Target: the fibronectin type-III domain of human receptor-type tyrosine-protein phosphatase beta, with sequence VPDKVQGVSVSNSARSDYLRVSWVHATGDFDHYEVTIKNKNNFIQTKSIPKSENECVFVQLVPGRLYSVTVTTKSGQYEANEQGNGRTIPEPVKDLTLRN
Starting binder, a nanobody: EVQLVESGGGLVQPGGSLRLSCAASGVDLSYNTVGWFRQAPGKGREFVATHKSNDYDDRTNYADSVKGRFTISRDNAGNSVYLQMNSLRAEDTAVYYCLFLKISDSPDYRSRQYWGQGTQVTVSS
Every structure and outcome described here is computed, not measured, and real binding may turn out differently.

## Trial 1: histidine in place of Arg59

The starting design is the first baseline. The swap is histidine in place of Arg59, in the binder's second binding loop, CDR2 (residues are counted sequentially along each chain). Arg59 only grazes the target's Asn85.

The variant is predicted to bind about as well as the baseline, which stays unchanged. His59 has no lasting contact with the target. Since the arginine was hardly engaged to begin with, there was probably little to lose.

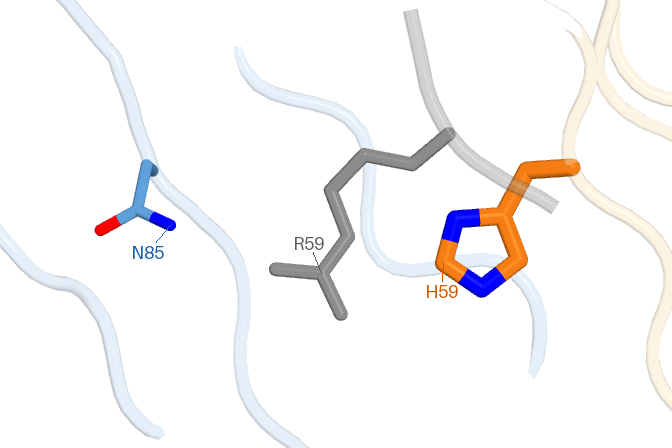
Histidine in place of Arg59, with the old side chain in gray, the new one in orange and the target's Asn85 in blue. These views use one predicted model apiece and draw its polar contacts as dashes; the description keeps to bonds found in a majority of the models.

## Trial 2: glycine in place of Tyr56

Tyr56 also sits in CDR2, where its ring rests against the target's Arg87. The swap is glycine in place of Tyr56, which removes the side chain altogether.

Predicted binding is essentially level with the baseline, so tyrosine stays. The variant's placement is too uncertain for its new contacts to be read. The result suggests that the tyrosine's contact with Arg87 was contributing little.

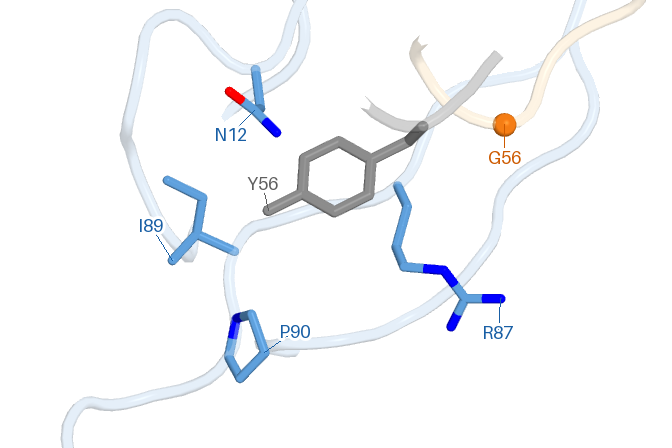
Glycine in place of Tyr56, laid onto the earlier design's pose, with the target's Asn12, Arg87, Ile89 and Pro90.

## Trial 3: lysine in place of Thr33

Thr33, in CDR1, is a small residue lying against the target's Gly7 and hydrogen-bonding to its Ser9. The swap is lysine in place of Thr33.

This variant is predicted to bind more weakly, and the baseline is kept. No reliable pose shows where the lysine goes. A likely reason is size and charge: lysine is much longer than threonine and carries a positive charge into a spot that held a small, neutral side chain.

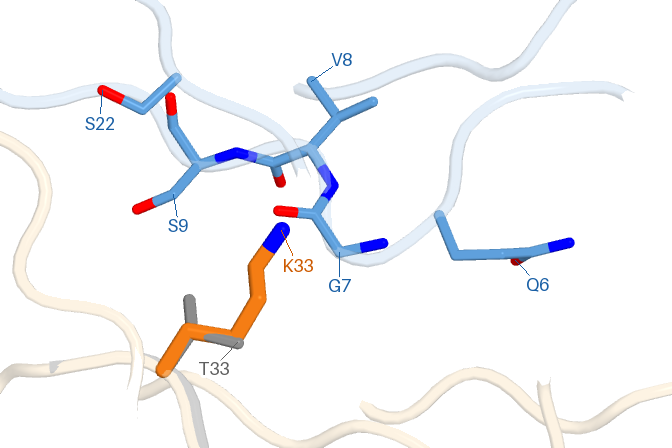
Lysine in place of Thr33, laid onto the earlier design's pose, with the target's Gln6, Gly7, Val8, Ser9 and Ser22.

## Trial 4: phenylalanine in place of Ser104

Ser104 belongs to the long third loop, CDR3. Its backbone hydrogen-bonds to the target's Arg20, and the residue also lies against that arginine. The swap is phenylalanine in place of Ser104.

The variant and the baseline are predicted to bind about equally well, so serine remains. The new contacts cannot be read with confidence. One plausible reading is that the serine side chain matters little, because the hydrogen bond comes from the backbone, which every amino acid has.

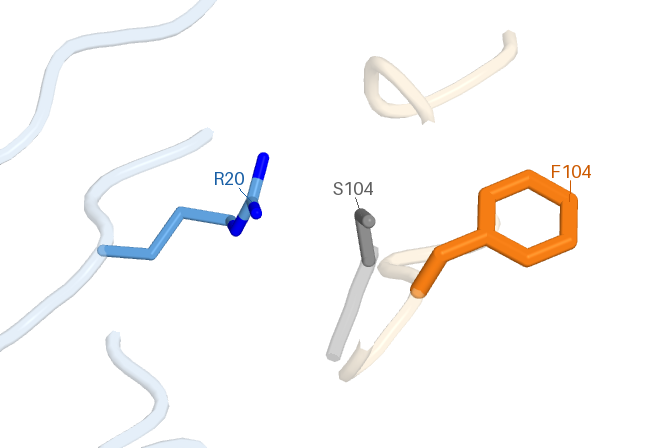
Phenylalanine in place of Ser104, with the target's Arg20.

## Trial 5: serine in place of Leu99

Leu99, near the start of CDR3, presses its nonpolar side chain against the target's Val24. The swap is serine in place of Leu99.

Predicted binding is weaker, and leucine stays in the baseline. The pose is again uncertain, but the chemistry offers a simple inference: serine is smaller and polar, so it is a poor substitute for leucine beside a nonpolar valine.

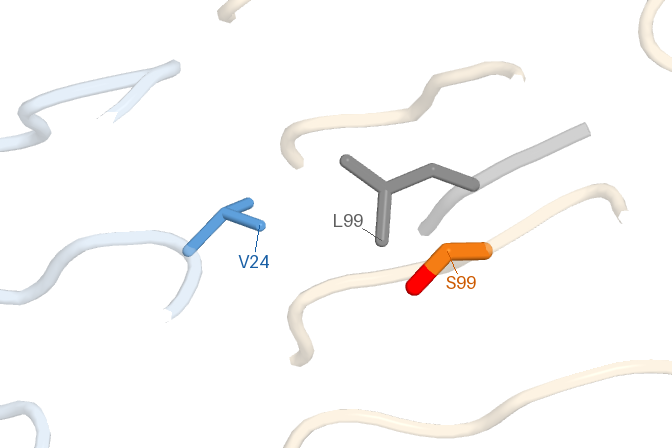
Serine in place of Leu99, with the target's Val24.

## Trial 6: isoleucine in place of Leu101, alanine in place of Pro107 and asparagine in place of Arg110

Three CDR3 residues change together. Leu101 lies against the target's Ser22 and Trp23, Pro107 brushes Tyr18 and Arg20, and Arg110 forms a salt bridge with Glu53. The swaps are isoleucine in place of Leu101, alanine in place of Pro107 and asparagine in place of Arg110.

The combination is predicted to bind worse than the baseline, and none of it is carried forward. No dependable pose exists for the new residues. Asparagine has no charge with which to keep the salt bridge, which may contribute, but the trial cannot say which swap does the harm.

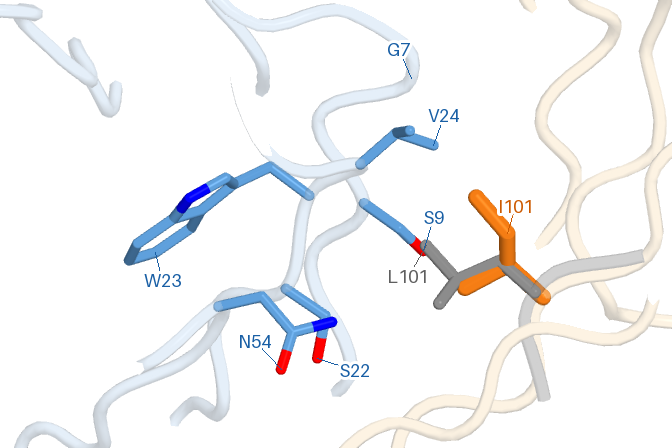
Isoleucine in place of Leu101, laid onto the earlier design's pose, with the target's Gly7, Ser9, Ser22, Trp23, Val24 and Asn54.

## Trial 7: valine in place of Ile103

Ile103, in CDR3, contacts a broad patch of the target: Ser9, Val10, Ser11, Arg20 and Ser22. The swap is valine in place of Ile103, a trim of one carbon.

No real difference from the baseline is predicted, and isoleucine stays. Val103 still reaches Ser9, Ser11, Arg20 and Ser22, though only lightly. The two side chains are similar in shape and equally nonpolar, which probably explains the small effect.

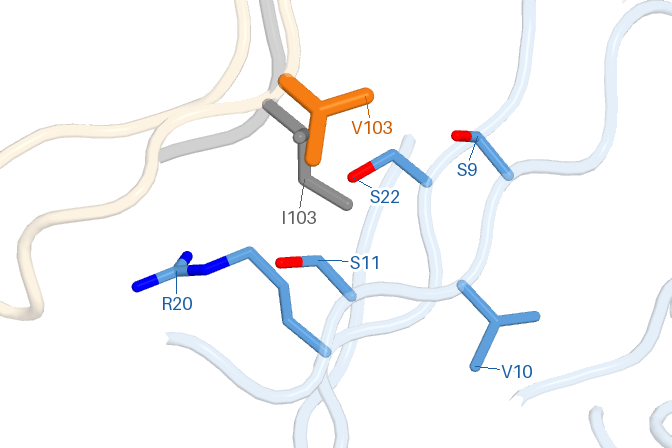
Valine in place of Ile103, with the target's Ser9, Val10, Ser11, Arg20 and Ser22.

## Trial 8: leucine in place of Tyr56

This trial returns to CDR2, where Tyr56 touches only the target's Arg87. The swap is leucine in place of Tyr56.

The variant is predicted to bind far more tightly, and with Leu56 it becomes the new baseline. Leu56 contacts the target's Leu66, Asn85, Gly86 and Arg87. Elsewhere, the binder's Phe37 gains contact with Thr27, and its Arg110 with Glu55. A compact, nonpolar side chain seems to suit this patch, which includes the target's own leucine.

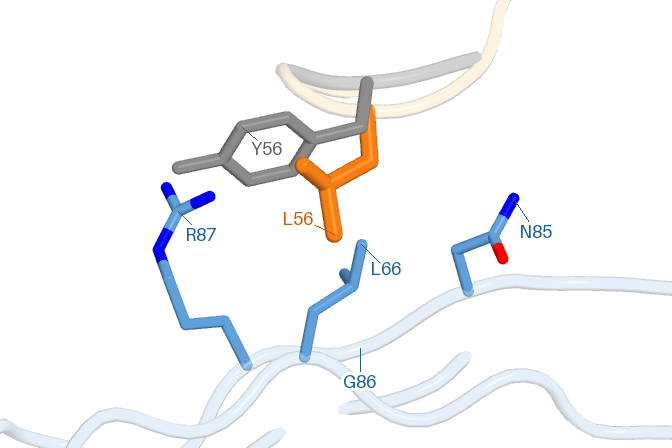
Leucine in place of Tyr56, with the old binder laid onto the new pose, and the target's Leu66, Asn85, Gly86 and Arg87.

## Trial 9: phenylalanine in place of Leu101

In the Leu56 baseline, Leu101 lies against the target's Ser22, Trp23 and Val24. The swap is phenylalanine in place of Leu101.

It is predicted to bind better, so the baseline now carries Leu56 and Phe101. Phe101 meets the same three target residues, and the binder's Asp105 gains a hydrogen bond to the backbone of Ser13. Some contacts disappear, including Thr33's hydrogen bond to Ser9. The larger aromatic ring probably gives more nonpolar surface beside Trp23 and Val24.

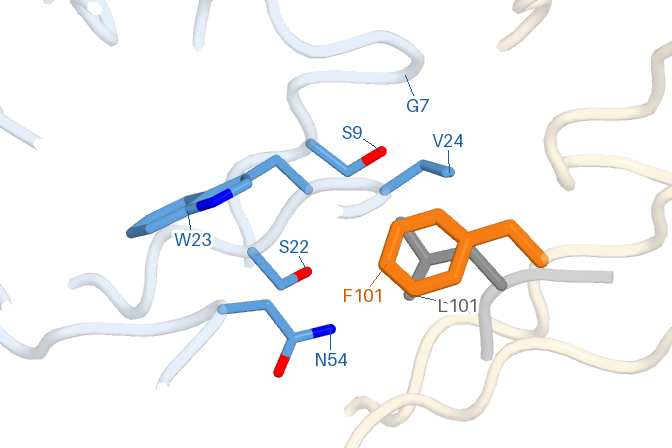
Phenylalanine in place of Leu101, with the target's Gly7, Ser9, Ser22, Trp23, Val24 and Asn54.

## Trial 10: glutamine in place of Ile103

In the current baseline, Ile103 rests mainly on the target's Ser9. The swap is glutamine in place of Ile103.

Predicted binding is weaker, and isoleucine is kept. Yet Gln103 appears busier: it touches Ser9 and Ser11 and hydrogen-bonds to Ser22 and to the backbone of Arg20. The contacts alone do not explain the loss. One possibility is that the cost of drawing a polar side chain out of water offsets what the new bonds provide.

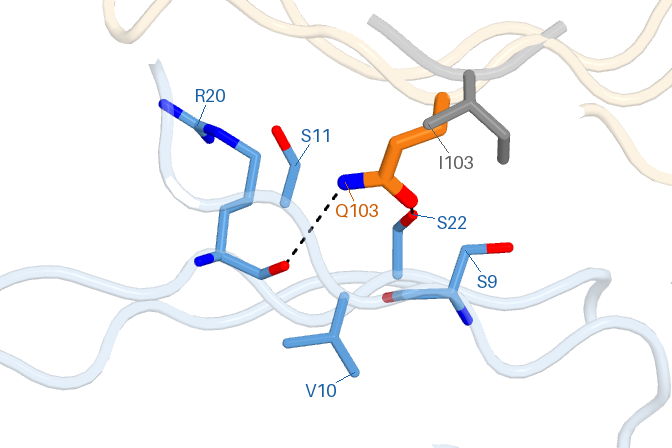
Glutamine in place of Ile103, with the target's Ser9, Val10, Ser11, Arg20 and Ser22.

## Trial 11: aspartate in place of Leu56, tyrosine in place of Phe101 and alanine in place of Asp105

Leu56 contacts the target's Leu66, Asn85 and Gly86; Phe101 contacts Ser22, Trp23 and Val24; Asp105 hydrogen-bonds to the backbone of Ser13. The swaps are aspartate in place of Leu56, tyrosine in place of Phe101 and alanine in place of Asp105.

Together they are predicted to bind far more weakly, and the baseline stands. The new residues have no trustworthy placement. Putting a negative charge where leucine met a nonpolar neighbor is a likely contributor, but the three effects cannot be separated here.

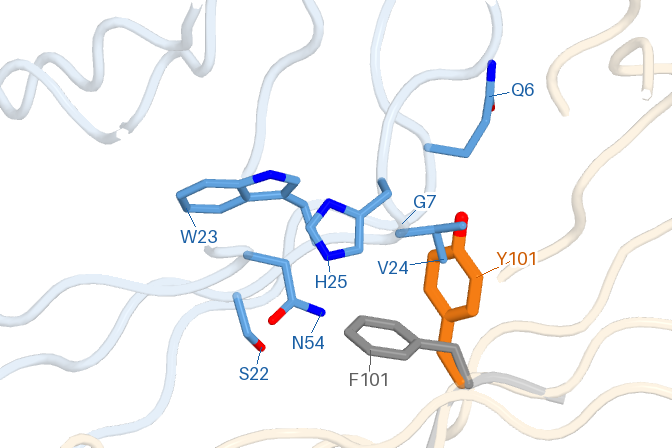
Tyrosine in place of Phe101, laid onto the earlier design's pose, with the target's Gln6, Gly7, Ser22, Trp23, Val24, His25 and Asn54.

## Trial 12: threonine in place of Phe101

Phe101 still lies against the target's Ser22, Trp23 and Val24. The swap is threonine in place of Phe101, this time alone.

The variant is predicted to bind much worse, and phenylalanine stays. Thr101 merely skims Val24. The binder's Lys52 and Ile103 pick up a few contacts, but Asp105, Ser111 and Gln113 each lose a hydrogen bond to the target. Threonine is probably too small to fill the space the ring occupied.

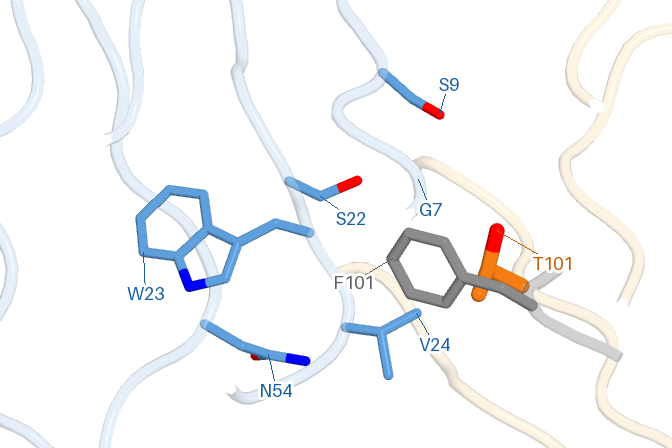
Threonine in place of Phe101, with the target's Gly7, Ser9, Ser22, Trp23, Val24 and Asn54.

## Trial 13: glutamine in place of Leu56

Leu56 is tested alone against the same baseline, in which it touches the target's Leu66, Asn85 and Gly86. The swap is glutamine in place of Leu56.

Predicted binding is far weaker, so leucine remains. Gln56 keeps no steady hold on the target, and the neighboring Asp57 loses its contacts with Asn85. A new salt bridge between the binder's Arg110 and the target's Glu55 does not make up for this. Glutamine's polarity is the likely problem, since its length should be enough to reach.

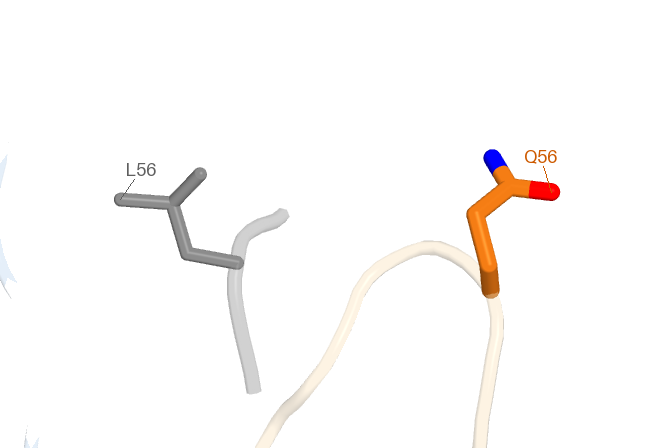
Glutamine in place of Leu56, with the old binder laid onto the new pose and no target residue close enough to be drawn.

## Trial 14: asparagine in place of Lys52, valine in place of Ile103 and asparagine in place of Ser106

Lys52, in CDR2, touches the target's Gly7 and hydrogen-bonds to the backbones of Val8 and Gln83. Ile103 rests on Ser9, and Ser106 hydrogen-bonds to Arg20 through its own backbone. The swaps are asparagine in place of Lys52, valine in place of Ile103 and asparagine in place of Ser106.

The trio is predicted to bind more tightly, and all three join Leu56 and Phe101 in the baseline. Asn52 keeps Gly7 and the bond to Val8, while the binder's Arg59 now hydrogen-bonds to the backbone of Gln83. Val103 and Asn106 keep their predecessors' contacts. The shorter Asn52 may leave room for Arg59, though the gain cannot be assigned to any one swap.

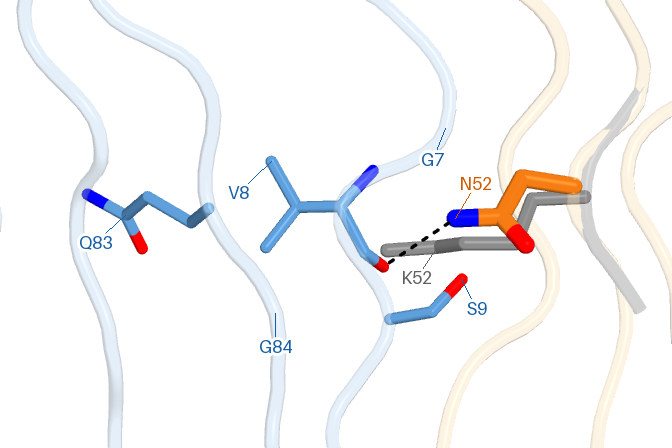
Asparagine in place of Lys52, with the target's Gly7, Val8, Ser9, Gln83 and Gly84.

## Trial 15: phenylalanine in place of Ser104

Ser104 is revisited in the new baseline, where its backbone hydrogen-bonds to the target's Arg20. The swap is phenylalanine in place of Ser104.

Predicted binding is practically unchanged, and serine stays. Phe104 keeps the backbone hydrogen bond to Arg20. This fits the idea that the position works through its backbone and that its side chain adds little.

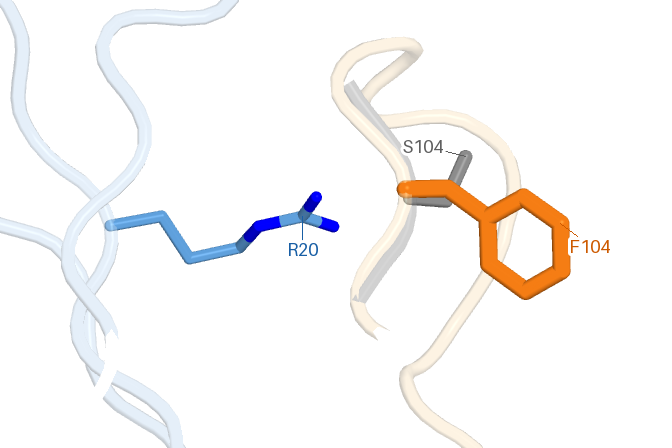
Phenylalanine in place of Ser104 in the newer baseline, with the target's Arg20.

## Trial 16: leucine in place of Phe101

Phe101 contacts the target's Ser22, Trp23 and Val24. The swap is leucine in place of Phe101, which restores the starting residue within the improved baseline.

The variant is predicted to bind far more weakly, so phenylalanine is kept. Leu101 touches the same three target residues, but the binder's Thr50 loses its contacts with Gln6, and Asp57 loses Gly84. Leucine's smaller, non-aromatic side chain may fill the site less well, although the contacts do not account for so large a drop.

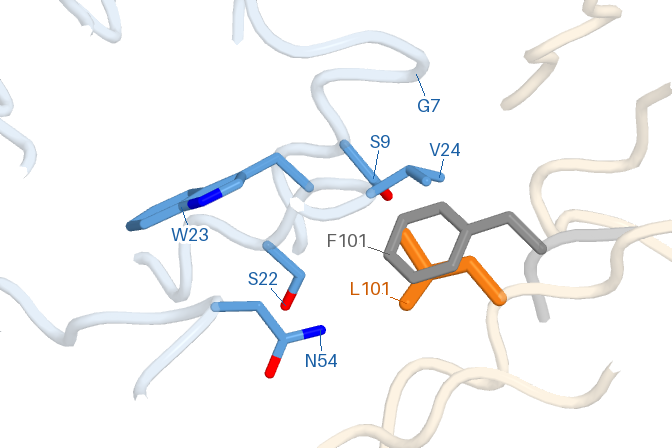
Leucine in place of Phe101, with the target's Gly7, Ser9, Ser22, Trp23, Val24 and Asn54.

## Trial 17: asparagine in place of Phe101

The same aromatic contact with the target's Ser22, Trp23 and Val24 is at stake. The swap is asparagine in place of Phe101.

It is predicted to bind worse than the baseline, which is unchanged. Asn101 hydrogen-bonds to the target's Ser22 and Asn54 and still touches Val24, but its contact with Trp23 is gone, as is Ser104's backbone bond to Arg20. The new polar bonds apparently do not repay the lost nonpolar surface.

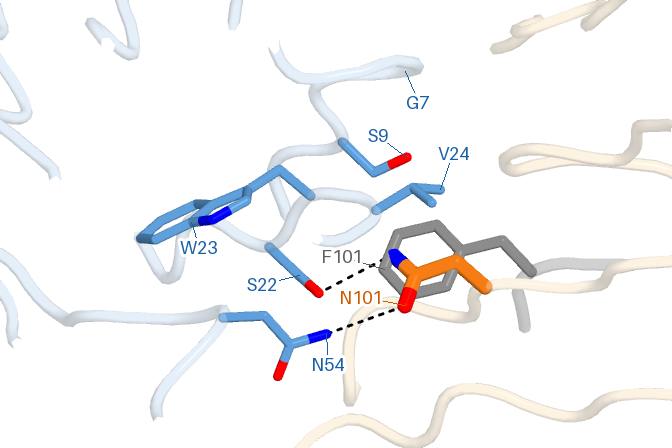
Asparagine in place of Phe101, with the target's Gly7, Ser9, Ser22, Trp23, Val24 and Asn54.

## Trial 18: glutamine in place of Val103, phenylalanine in place of Ser104 and tyrosine in place of Asp108

Val103 rests on the target's Ser9, Ser104 offers its backbone bond to Arg20, and Asp108 has no steady contact. The swaps are glutamine in place of Val103, phenylalanine in place of Ser104 and tyrosine in place of Asp108.

The combination is predicted to bind about as well as the baseline, which is retained. Gln103 gains several hydrogen bonds and touches Ser9, Val10, Ser11 and Ser22. Phe104 only brushes Ser11 and Arg20, Tyr108 stays free, and Tyr109 loses its backbone bond to Arg20. These gains and losses may cancel, but the trial cannot show it.

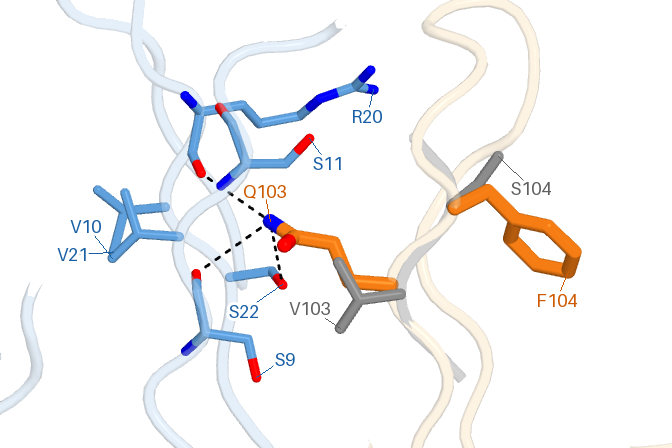
Glutamine in place of Val103 and phenylalanine in place of Ser104, with the target's Ser9, Val10, Ser11, Arg20, Val21 and Ser22.

## What this target wants from a binder

The best design overall is the baseline set in trial 14, with Asn52, Leu56, Phe101, Val103 and Asn106. It is predicted to bind far more tightly than the start.
Final design: EVQLVESGGGLVQPGGSLRLSCAASGVDLSYNTVGWFRQAPGKGREFVATHNSNDLDDRTNYADSVKGRFTISRDNAGNSVYLQMNSLRAEDTAVYYCLFFKVSDNPDYRSRQYWGQGTQVTVSS

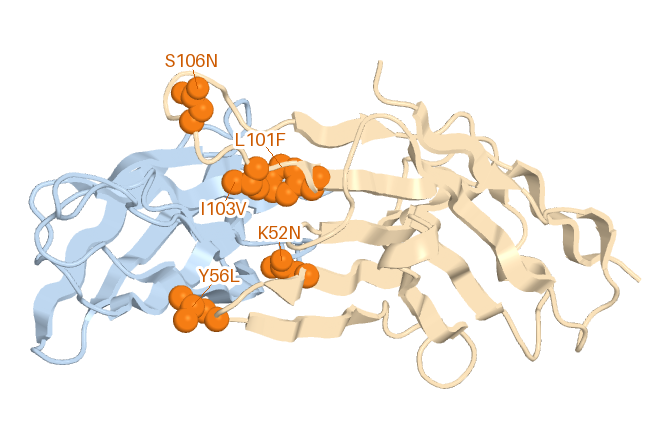
The whole final complex, with the target in pale blue, the binder in pale orange and the side chains that differ from the start as orange spheres.

The predictions favor two nonpolar anchors. Position 56 wants leucine, beside the target's Asn85 and Gly86: tyrosine and glycine do much less there, and glutamine is strongly disfavored. Position 101 wants phenylalanine against Ser22, Trp23 and Val24. Leucine, threonine and asparagine all fall short, even when contacts or hydrogen bonds remain. Nearby, Leu99 supports the same nonpolar patch at Val24, and serine there is a poor trade.

Position 33 favors a small, neutral residue over lysine. At 52, asparagine is compatible with the best result, but it arrived alongside two other swaps, so its own share is unknown.

Other positions are more forgiving. Position 103 accepts isoleucine or valine; glutamine looks worse alone, yet is tolerated in a later combination. Position 104 accepts serine or phenylalanine, probably because its main link to Arg20 runs through the backbone.

The broad advice is to fill the nonpolar patches with side chains of the right size, to avoid polar or charged replacements at 56 and small or polar ones at 101, and not to judge a swap by its hydrogen bonds alone.